What a Nocardia RNA polymerase domain asks of a small helical binder

Our target is the beta subunit of the DNA-directed RNA polymerase from Nocardia, possibly just one domain of it, and our binder is a 93-residue minibinder.

Target sequence: MAMVDDTLGAITMPAELAARVRLHMQRQGIRLGPIISHPRSSRWTWLVRPDIPDDVATFARLFRAQIAVARPGGEIALPSPVRRHRGFRCWSQAPADGYRPSGMVVLTAVDACGGLSRRHRC
Starting binder, our first parent sequence: DIADELIKKLLNIENDDEFIEVAVEEKEDYADFLSDIVYFLSKLVSGDSKESSKIRDAYKRVKNSDESKAVVKKFFKTLIKALERYKKIEKKQ

The predicted pose of the binder on its target:
Amino acid sequence: MAMVDDTLGAITMPAELAARVRLHMQRQGIRLGPIISHPRSSRWTWLVRPDIPDDVATFARLFRAQIAVARPGGEIALPSPVRRHRGFRCWSQAPADGYRPSGMVVLTAVDACGGLSRRHRC
Amino acid sequence: DIADELIKKLLNIENDDEFIEVAVEEKEDYADFLSDIVYFLSKLVSGDSKESSKIRDAYKRVKNSDESKAVVKKFFKTLIKALERYKKIEKKQ
Repeated sequence: MAMVDDTLGAITMPAELAARVRLHMQRQGIRLGPIISHPRSSRWTWLVRPDIPDDVATFARLFRAQIAVARPGGEIALPSPVRRHRGFRCWSQAPADGYRPSGMVVLTAVDACGGLSRRHRC
Repeated sequence: DIADELIKKLLNIENDDEFIEVAVEEKEDYADFLSDIVYFLSKLVSGDSKESSKIRDAYKRVKNSDESKAVVKKFFKTLIKALERYKKIEKKQ
């Protein structure tokens, strides 16, 4: 487990959405940073620089989309090198050099994939 | 209203035995969900230090508890009660 602080945050979302977000970021030439797969709960977690607003409206919008943001005082579940069989956390994108995208960059990609709102009305 | 929406979803979670079982067995998979909702509920009720303290204590209990459905269900009940109290206070304004 890693602690959330002013340099390390996380965004967790359903795996289907996450796969689309990853592909979108790659198409845009945006570096992915580390991504964790949670097979038991079918979710992926992006490790990010924490810059997502903490207001109620933002929380509500993300909550409706099944997106969770790790907050101060929280912990991030990292993959264990000891557990490698099916059903345990693993890196979908391994850490390389300490790079982490902005949390807002990841959420912008989520929005572009239709993960936050209806696409056709706006 | 976000409070109504949260109460509805939290009641669904509390009654979802499959979710509770996964949450008990794989608490770390839901760490972001738990920290996120605890953070925002504590913020919503920040004018009521008693409720803020209850939420924080329930979260600590879930984090420190072994595999106990009762503890996890009680955590969600604590969140629901805090939101219900918040609604009553906001409604009187």

Every structure and every verdict on binding you hear about here comes from computation, not from a measurement.

We begin with a single swap on the binder's helix 3, aspartate 36 to asparagine, and it is predicted to be beneficial. In the parent sequence, Asp36 packs against the target's Phe59 and Val69, hydrogen-bonds to the backbone of Val69, and forms a salt bridge with the target's Arg71. Asn36 gives up the salt bridge and the Val69 packing but keeps the hydrogen bond and Phe59. Perhaps a neutral, polar side chain simply suits this partly greasy spot better than a charged one. Asn36 joins the parent sequence.

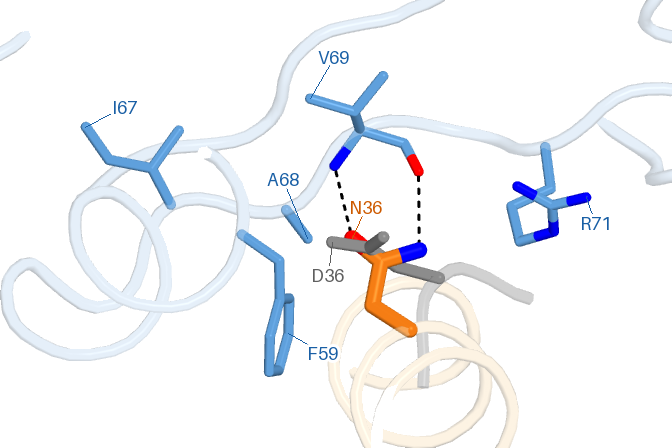
Aspartate 36 to asparagine, with the old side chain in gray, the new one in orange and the target's Phe59, Ile67, Ala68, Val69 and Arg71 in blue. These views use one predicted model apiece and draw its polar contacts as dashes; the description keeps to bonds found in a majority of the models.

The next design combines leucine 10 to histidine on helix 1 with asparagine 36 to glycine and leucine 41 to tyrosine on helix 3. Together they are predicted to be strongly deleterious. Before the swaps, Leu10 packs on the target's Phe63, Asn36 holds Phe59 and the Val69 backbone, and Leu41 only grazes Phe59. Afterwards the model can't place the binder with confidence, so there are no new contacts to read. Glycine has no side chain to replace what Asn36 does, which may be part of the trouble, but the three swaps can't be separated. The parent sequence stands.

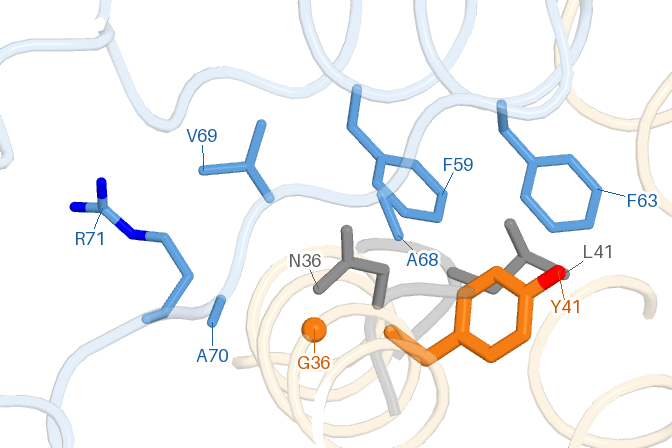
Asparagine 36 to glycine and leucine 41 to tyrosine, near the target's Phe59, Phe63, Ala68, Val69, Ala70 and Arg71.

Now two neighbors on helix 3: tyrosine 39 to histidine and phenylalanine 40 to tyrosine. The pair is predicted to be beneficial. Tyr39 hydrogen-bonds to the target's Asp54 and packs on its Arg71; His39 keeps the packing and hydrogen-bonds to Arg71 instead. Tyr40 keeps all of Phe40's packing, on Asp54, Asp55, Val56 and Phe59, and adds a hydrogen bond to Asp54. A likely reading is that the added hydroxyl lets residue 40 serve both the greasy and the polar side of this patch, though we can't divide the gain between the swaps. Both enter the parent sequence.

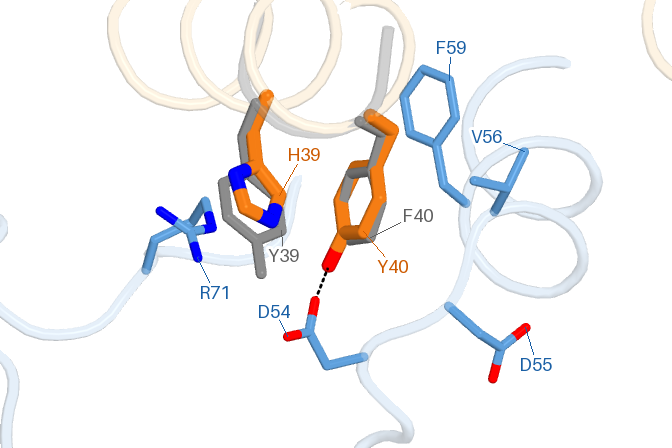
Phenylalanine 40 to tyrosine and tyrosine 39 to histidine, with the target's Asp54, Asp55, Val56, Phe59 and Arg71.

Further up helix 3, one swap: tyrosine 30 to aspartate. It is predicted to be strongly deleterious. Tyr30 lies against the target's Ser41 and Arg43. With Asp30 the model loses its confident placement. You might expect a negative charge to welcome Arg43, but the small, charged side chain can't offer the broad aromatic surface of tyrosine, and that surface probably matters more here. We keep Tyr30.

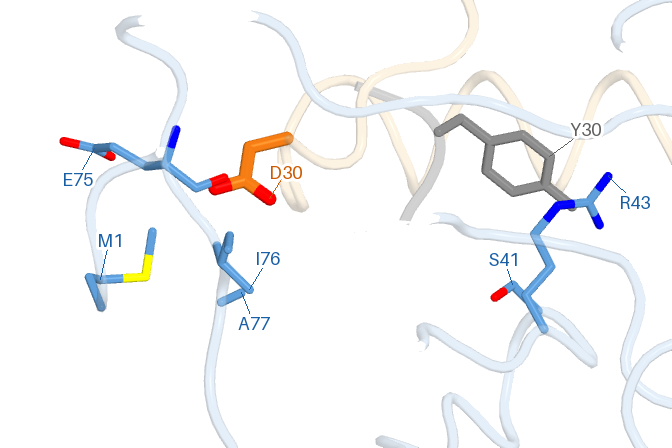
Tyrosine 30 to aspartate, with the variant laid onto the earlier design's pose, near the target's Met1, Ser41, Arg43, Glu75, Ile76 and Ala77.

The following design pairs leucine 6 to valine, on helix 1, with tyrosine 40 to arginine, on helix 3, for a large predicted loss. Leu6 packs on the target's Phe59, Ala60 and Phe63, while Tyr40 holds the Asp54 patch. No dependable arrangement survives the change. Valine is smaller than leucine, and arginine brings a positive charge close to the target's Arg71; either could hurt, and the design doesn't say which does. The parent sequence is unchanged.

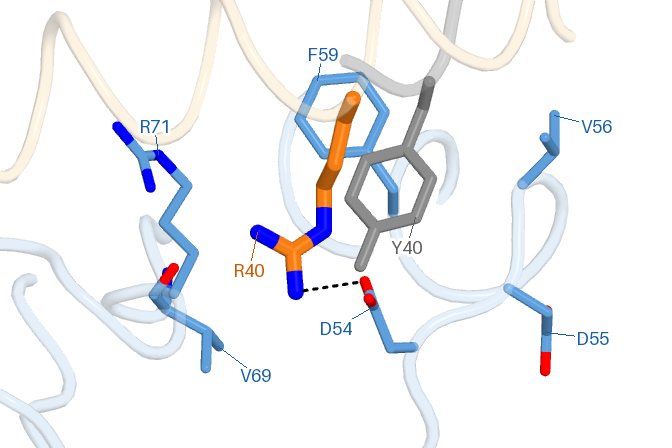
Tyrosine 40 to arginine, with the target's Asp54, Asp55, Val56, Phe59, Val69 and Arg71.

Position 6 comes up again, this time as leucine 6 to tyrosine, together with glutamate 28 to arginine on helix 3. The outcome is predicted to be strongly deleterious. Glu28 forms a salt bridge with the target's Arg89, so Arg28 would set like charge against like. Tyr6 would bring a bulkier, more polar side chain to the Phe59, Ala60 and Phe63 surface. Again the model finds no trustworthy pose, and the two effects stay entangled. Leu6 and Glu28 remain.

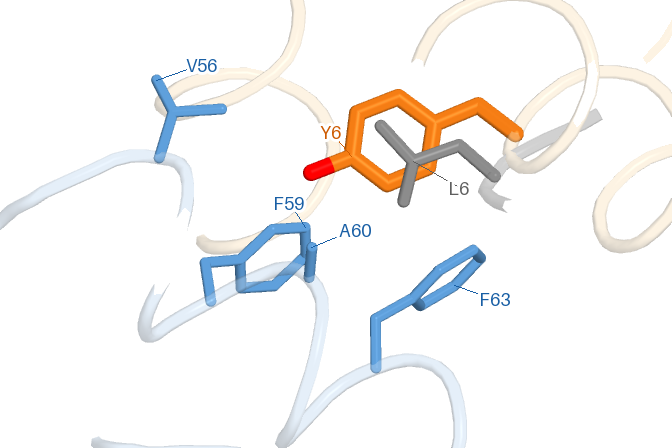
Leucine 6 to tyrosine, with the target's Val56, Phe59, Ala60 and Phe63.

Next, leucine 10 to methionine on helix 1 and glutamate 26 to asparagine in the loop before helix 3. This pair is predicted to be beneficial. Met10 packs on the target's Phe63 just as Leu10 does. Asn26 still lies against Arg40 and Ser41, but without the charge it no longer forms a salt bridge with Arg40. Elsewhere, the binder's Glu5 picks up a salt bridge with the target's Arg118. That new contact may help, but neither swap can claim the gain alone. Met10 and Asn26 are carried forward.

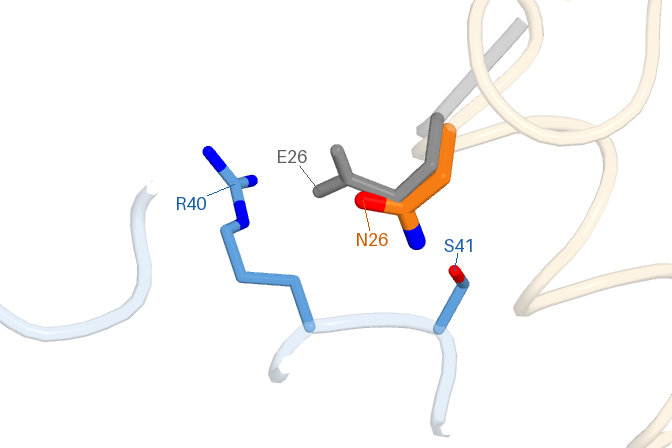
Glutamate 26 to asparagine, with the target's Arg40 and Ser41.

Three swaps follow: isoleucine 2 to leucine, methionine 10 to phenylalanine, and glutamate 25 to lysine on helix 2. Together they are predicted to be deleterious. Ile2 packs on the target's Ala57, whereas Leu2 makes only slight contact with Val56 and Ala60. Phe10 still reaches Phe63. Lys25 has no steady partner, and its positive charge sits in the neighborhood of the target's Arg40. Away from the swaps, Glu5 loses Arg118 and Leu6 loses its packing on Phe59 and Ala60. The weakened helix 1 contacts fit the loss, but no single swap can be blamed.

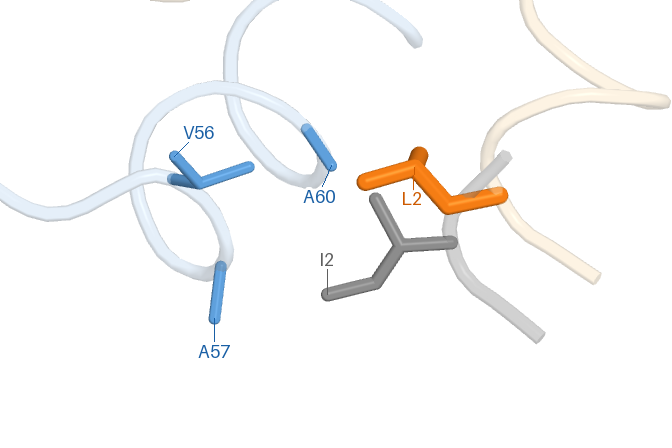
Isoleucine 2 to leucine, with the target's Val56, Ala57 and Ala60.

Here is a swap on its own, lysine 9 to phenylalanine, and it is predicted to be deleterious. Lys9 packs along the target's Phe63 and Arg64 and hydrogen-bonds to the backbone of Arg64. Phe9 keeps the packing and loses the hydrogen bond, since its side chain has no polar group to make one. That is the likeliest reason for the loss. Lys9 stays.

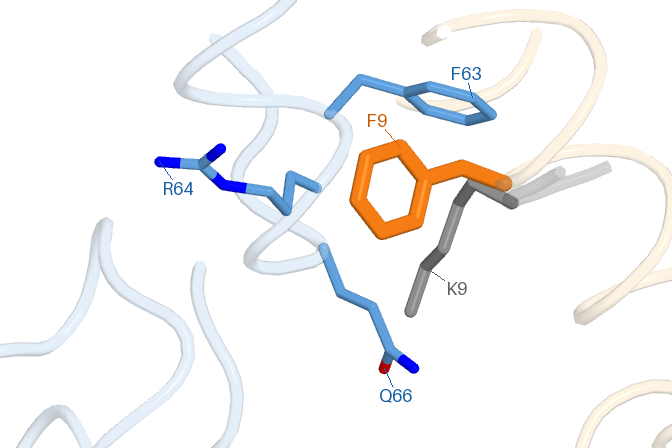
Lysine 9 to phenylalanine, with the target's Phe63, Arg64 and Gln66.

Leucine 6 to phenylalanine now comes with phenylalanine 19 to histidine on helix 2, and the prediction is a large loss. Curiously, Phe6 keeps all of Leu6's contacts and adds the target's Val56. His19, though, only grazes Gln66, where Phe19 packs properly, and the binder's Asn36, Ile37 and Leu41 each lose a packing contact. So more contact at position 6 doesn't rescue this design; perhaps the larger ring disturbs the fit around it.

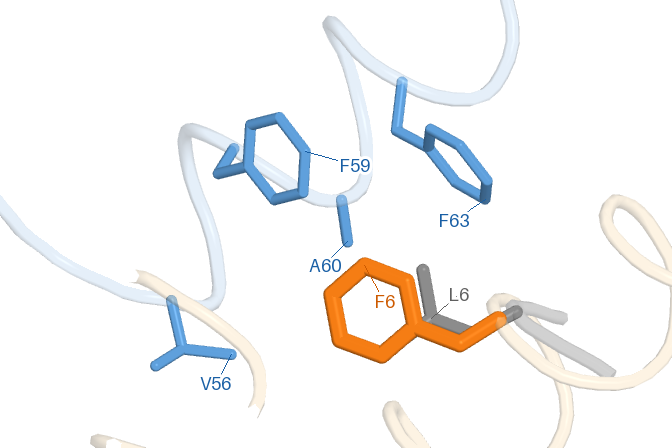
Leucine 6 to phenylalanine, with the target's Val56, Phe59, Ala60 and Phe63.

Back on helix 3, asparagine 36 to glutamate and histidine 39 to glutamate are predicted to be strongly deleterious together. Asn36 packs on the target's Phe59 and Ala68 and hydrogen-bonds to the Val69 backbone; His39 hydrogen-bonds to both Asp54 and Arg71. With two glutamates the confident pose is gone. Glu39 could attract Arg71 but would repel Asp54, which may be one cost. The parent sequence holds.

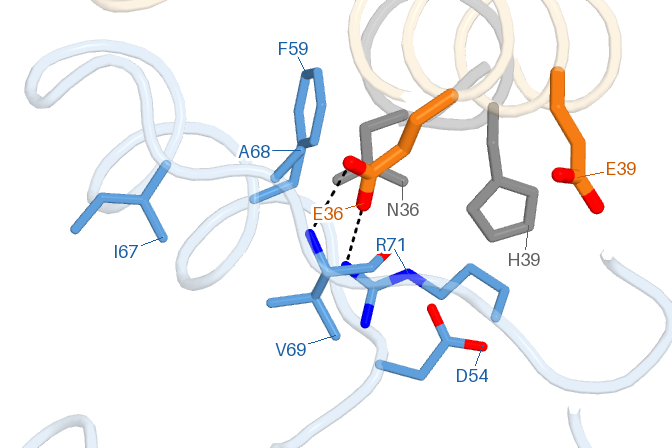
Asparagine 36 to glutamate and histidine 39 to glutamate, with the target's Asp54, Phe59, Ile67, Ala68, Val69 and Arg71.

Consider glutamate 5 to asparagine, phenylalanine 33 to glutamate and tyrosine 40 to methionine, a trio predicted to be strongly deleterious. Asn5 loses salt bridges to the target's Arg64 and Arg118. Glu33 gains one with Arg43 but gives up Phe33's packing on Phe63 and Gln66. Met40 keeps only Phe59, losing Asp54, Asp55 and Val56. One new salt bridge probably can't pay for so much lost contact, though the shares are unknown.

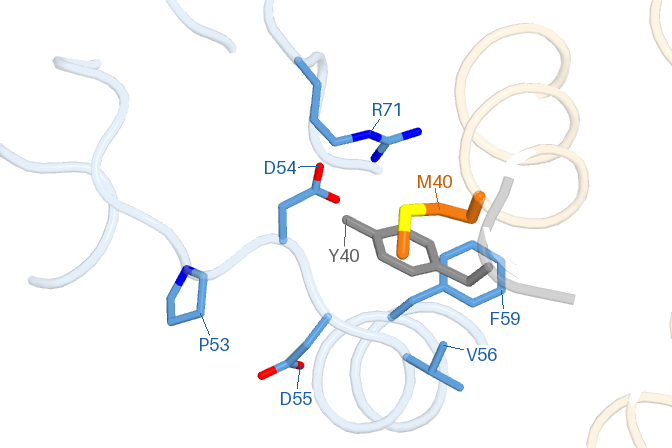
Tyrosine 40 to methionine, with the target's Pro53, Asp54, Asp55, Val56, Phe59 and Arg71.

Isoleucine 2 to phenylalanine and phenylalanine 19 to glycine make the next design, with a large predicted loss. Phe2 trades the target's Ala57 for Val56, Phe59 and Ala60, which looks generous. Gly19, with no side chain, drops Gln66. The binder's Glu5 also loses Arg118, Val22 loses Ser41 and Tyr40 loses Val56. The extra packing at position 2 evidently doesn't offset the rest.

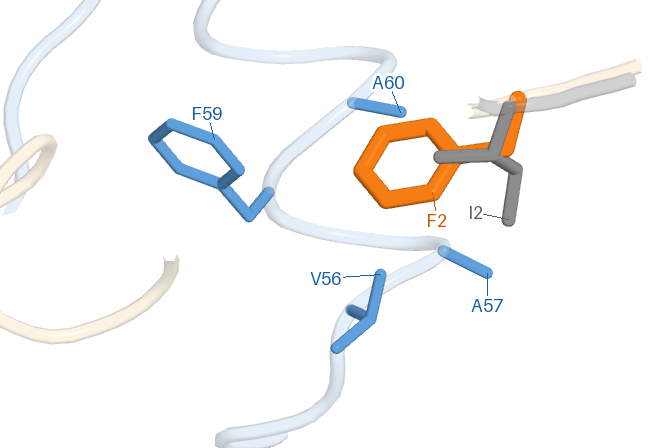
Isoleucine 2 to phenylalanine, with the target's Val56, Ala57, Phe59 and Ala60.

Lysine 9 to isoleucine joins aspartate 29 to serine on helix 3, and the pair is predicted to be strongly deleterious. Ile9, like Phe9 before it, packs on Phe63 and Arg64 but can't hydrogen-bond to the Arg64 backbone. Ser29 keeps a hydrogen bond to the target's Ser41 and loses the one to His38. Fewer polar contacts are a plausible cause, shared in unknown proportion.

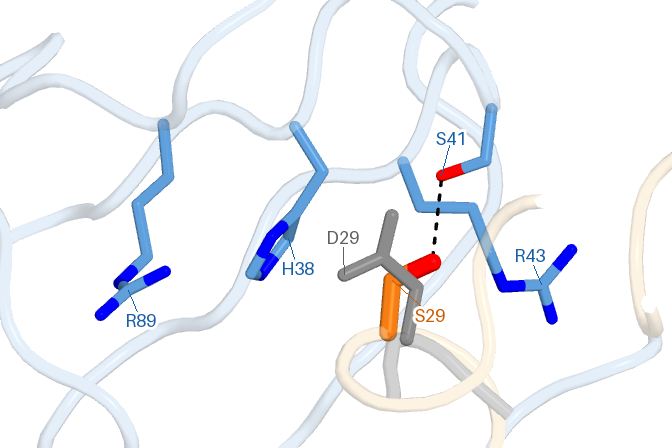
Aspartate 29 to serine, with the target's His38, Ser41, Arg43 and Arg89.

Phenylalanine 19 to arginine comes with asparagine 36 to aspartate, which restores the starting residue at 36. The prediction is strongly deleterious, with no reliable pose. Arg19 replaces an aromatic ring with a charged chain, and Asp36 brings back the charge whose removal was favored earlier. Both may count against the design, but it can't tell us how much each matters.

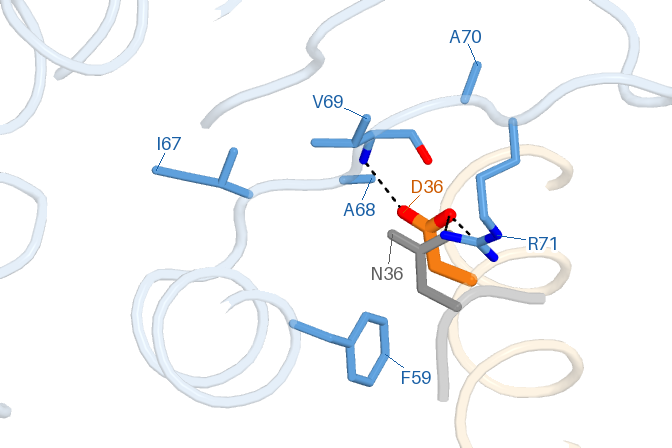
Asparagine 36 to aspartate, with the target's Phe59, Ile67, Ala68, Val69, Ala70 and Arg71.

Aspartate 29 to asparagine and phenylalanine 33 to tyrosine are predicted to be deleterious as a pair. Locally that is puzzling: Asn29 keeps its contacts with His38 and Ser41, and Tyr33 even gains a hydrogen bond to the Phe63 backbone. Elsewhere Glu5 loses Arg118, and Asn36 and Leu41 each lose packing. The contacts at the swapped positions don't explain the result.

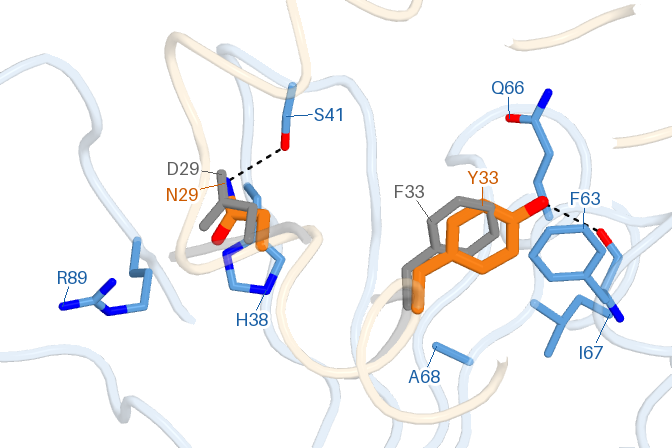
Aspartate 29 to asparagine and phenylalanine 33 to tyrosine, with the target's His38, Ser41, Phe63, Gln66, Ile67, Ala68 and Arg89.

One swap in the middle of helix 3, aspartate 32 to proline, is predicted to be deleterious. Pro32 still packs on the target's Ala70, and the binder's Asp29 even gains a salt bridge with Arg89. The problem is more likely within the binder: proline fits poorly inside a helix, and this helix carries much of the interface.

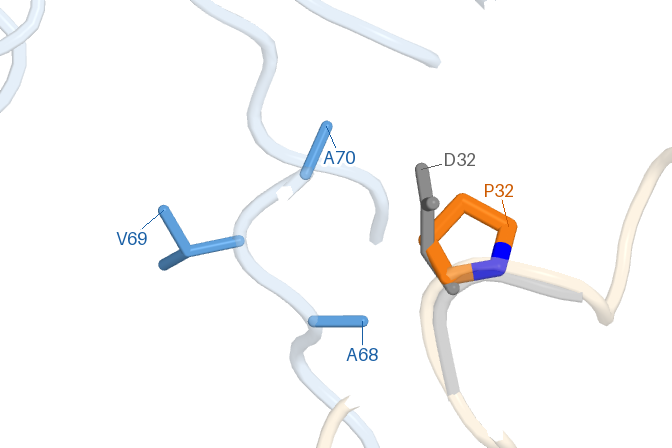
Aspartate 32 to proline, with the target's Ala68, Val69 and Ala70.

Then come phenylalanine 33 to methionine, valine 45 to isoleucine and aspartate 66 to glycine, predicted to be beneficial together. Met33 packs on Phe63 and Gln66 just as Phe33 does. Positions 45 and 66 have no steady contact with the target before or after, and Asn36 loses its packing on Ala68. The contacts don't explain the gain, and we can't assign it to one swap. All three enter the parent sequence.

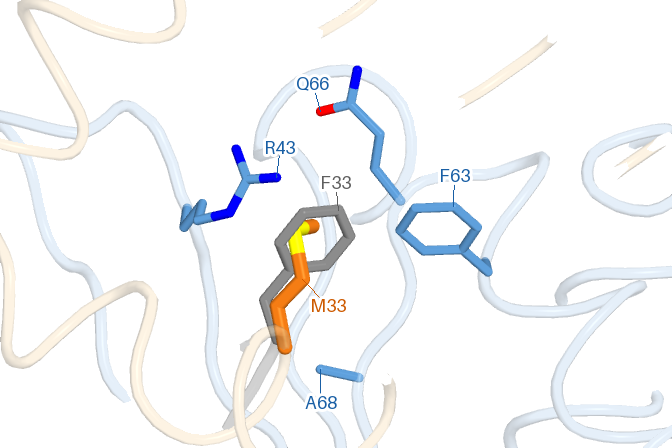
Phenylalanine 33 to methionine, with the target's Arg43, Phe63, Gln66 and Ala68.

That was the last design, and it is also the best overall, with a large predicted gain over the starting binder.

Final binder: DIADELIKKMLNIENDDEFIEVAVENKEDYADMLSNIVHYLSKLISGDSKESSKIRDAYKRVKNSGESKAVVKKFFKTLIKALERYKKIEKKQ

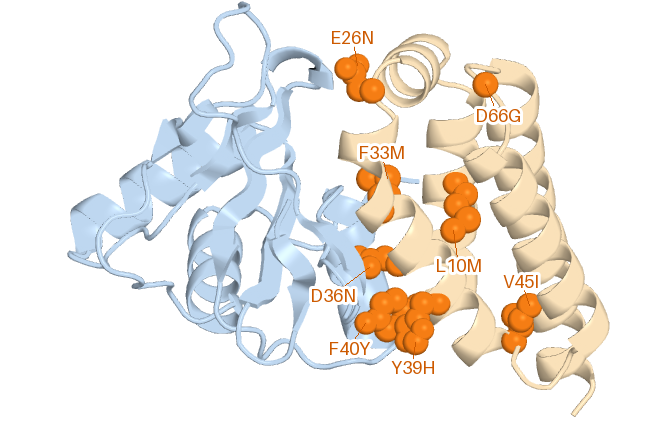
The whole final complex, with the target in pale blue, the binder in pale orange and the side chains that differ from the start as orange spheres.

So what does this target want? The predictions favor a greasy face on helix 1, with Ile2, Leu6 and Met10 against the target's Val56, Ala57, Phe59, Ala60 and Phe63. Larger side chains at 2 and 6 appear only in losing combinations, even when they touch more. Position 9 favors lysine, which packs and also hydrogen-bonds to the Arg64 backbone; phenylalanine alone is a predicted loss.

On helix 3, keep a broad aromatic at 30 and a neutral asparagine at 36. Tyrosine at 40 combines packing with a hydrogen bond to Asp54, and histidine at 39 touches both Asp54 and Arg71; that pair is favored together. Position 33 accepts phenylalanine or methionine, while glutamate and tyrosine there appear only in losing combinations. Ile37, Lys43 and Leu44 also make contacts, but no swap tests them.

Acidic residues suit the arginine-rich edges: Glu5 near Arg64, and Glu28 near Arg89. Yet charge isn't always needed, since losing it at 26 and 36 accompanies predicted gains. Avoid proline inside helix 3, be wary of placing positive charge beside the target's arginines, and don't assume that more contacts mean better predicted binding.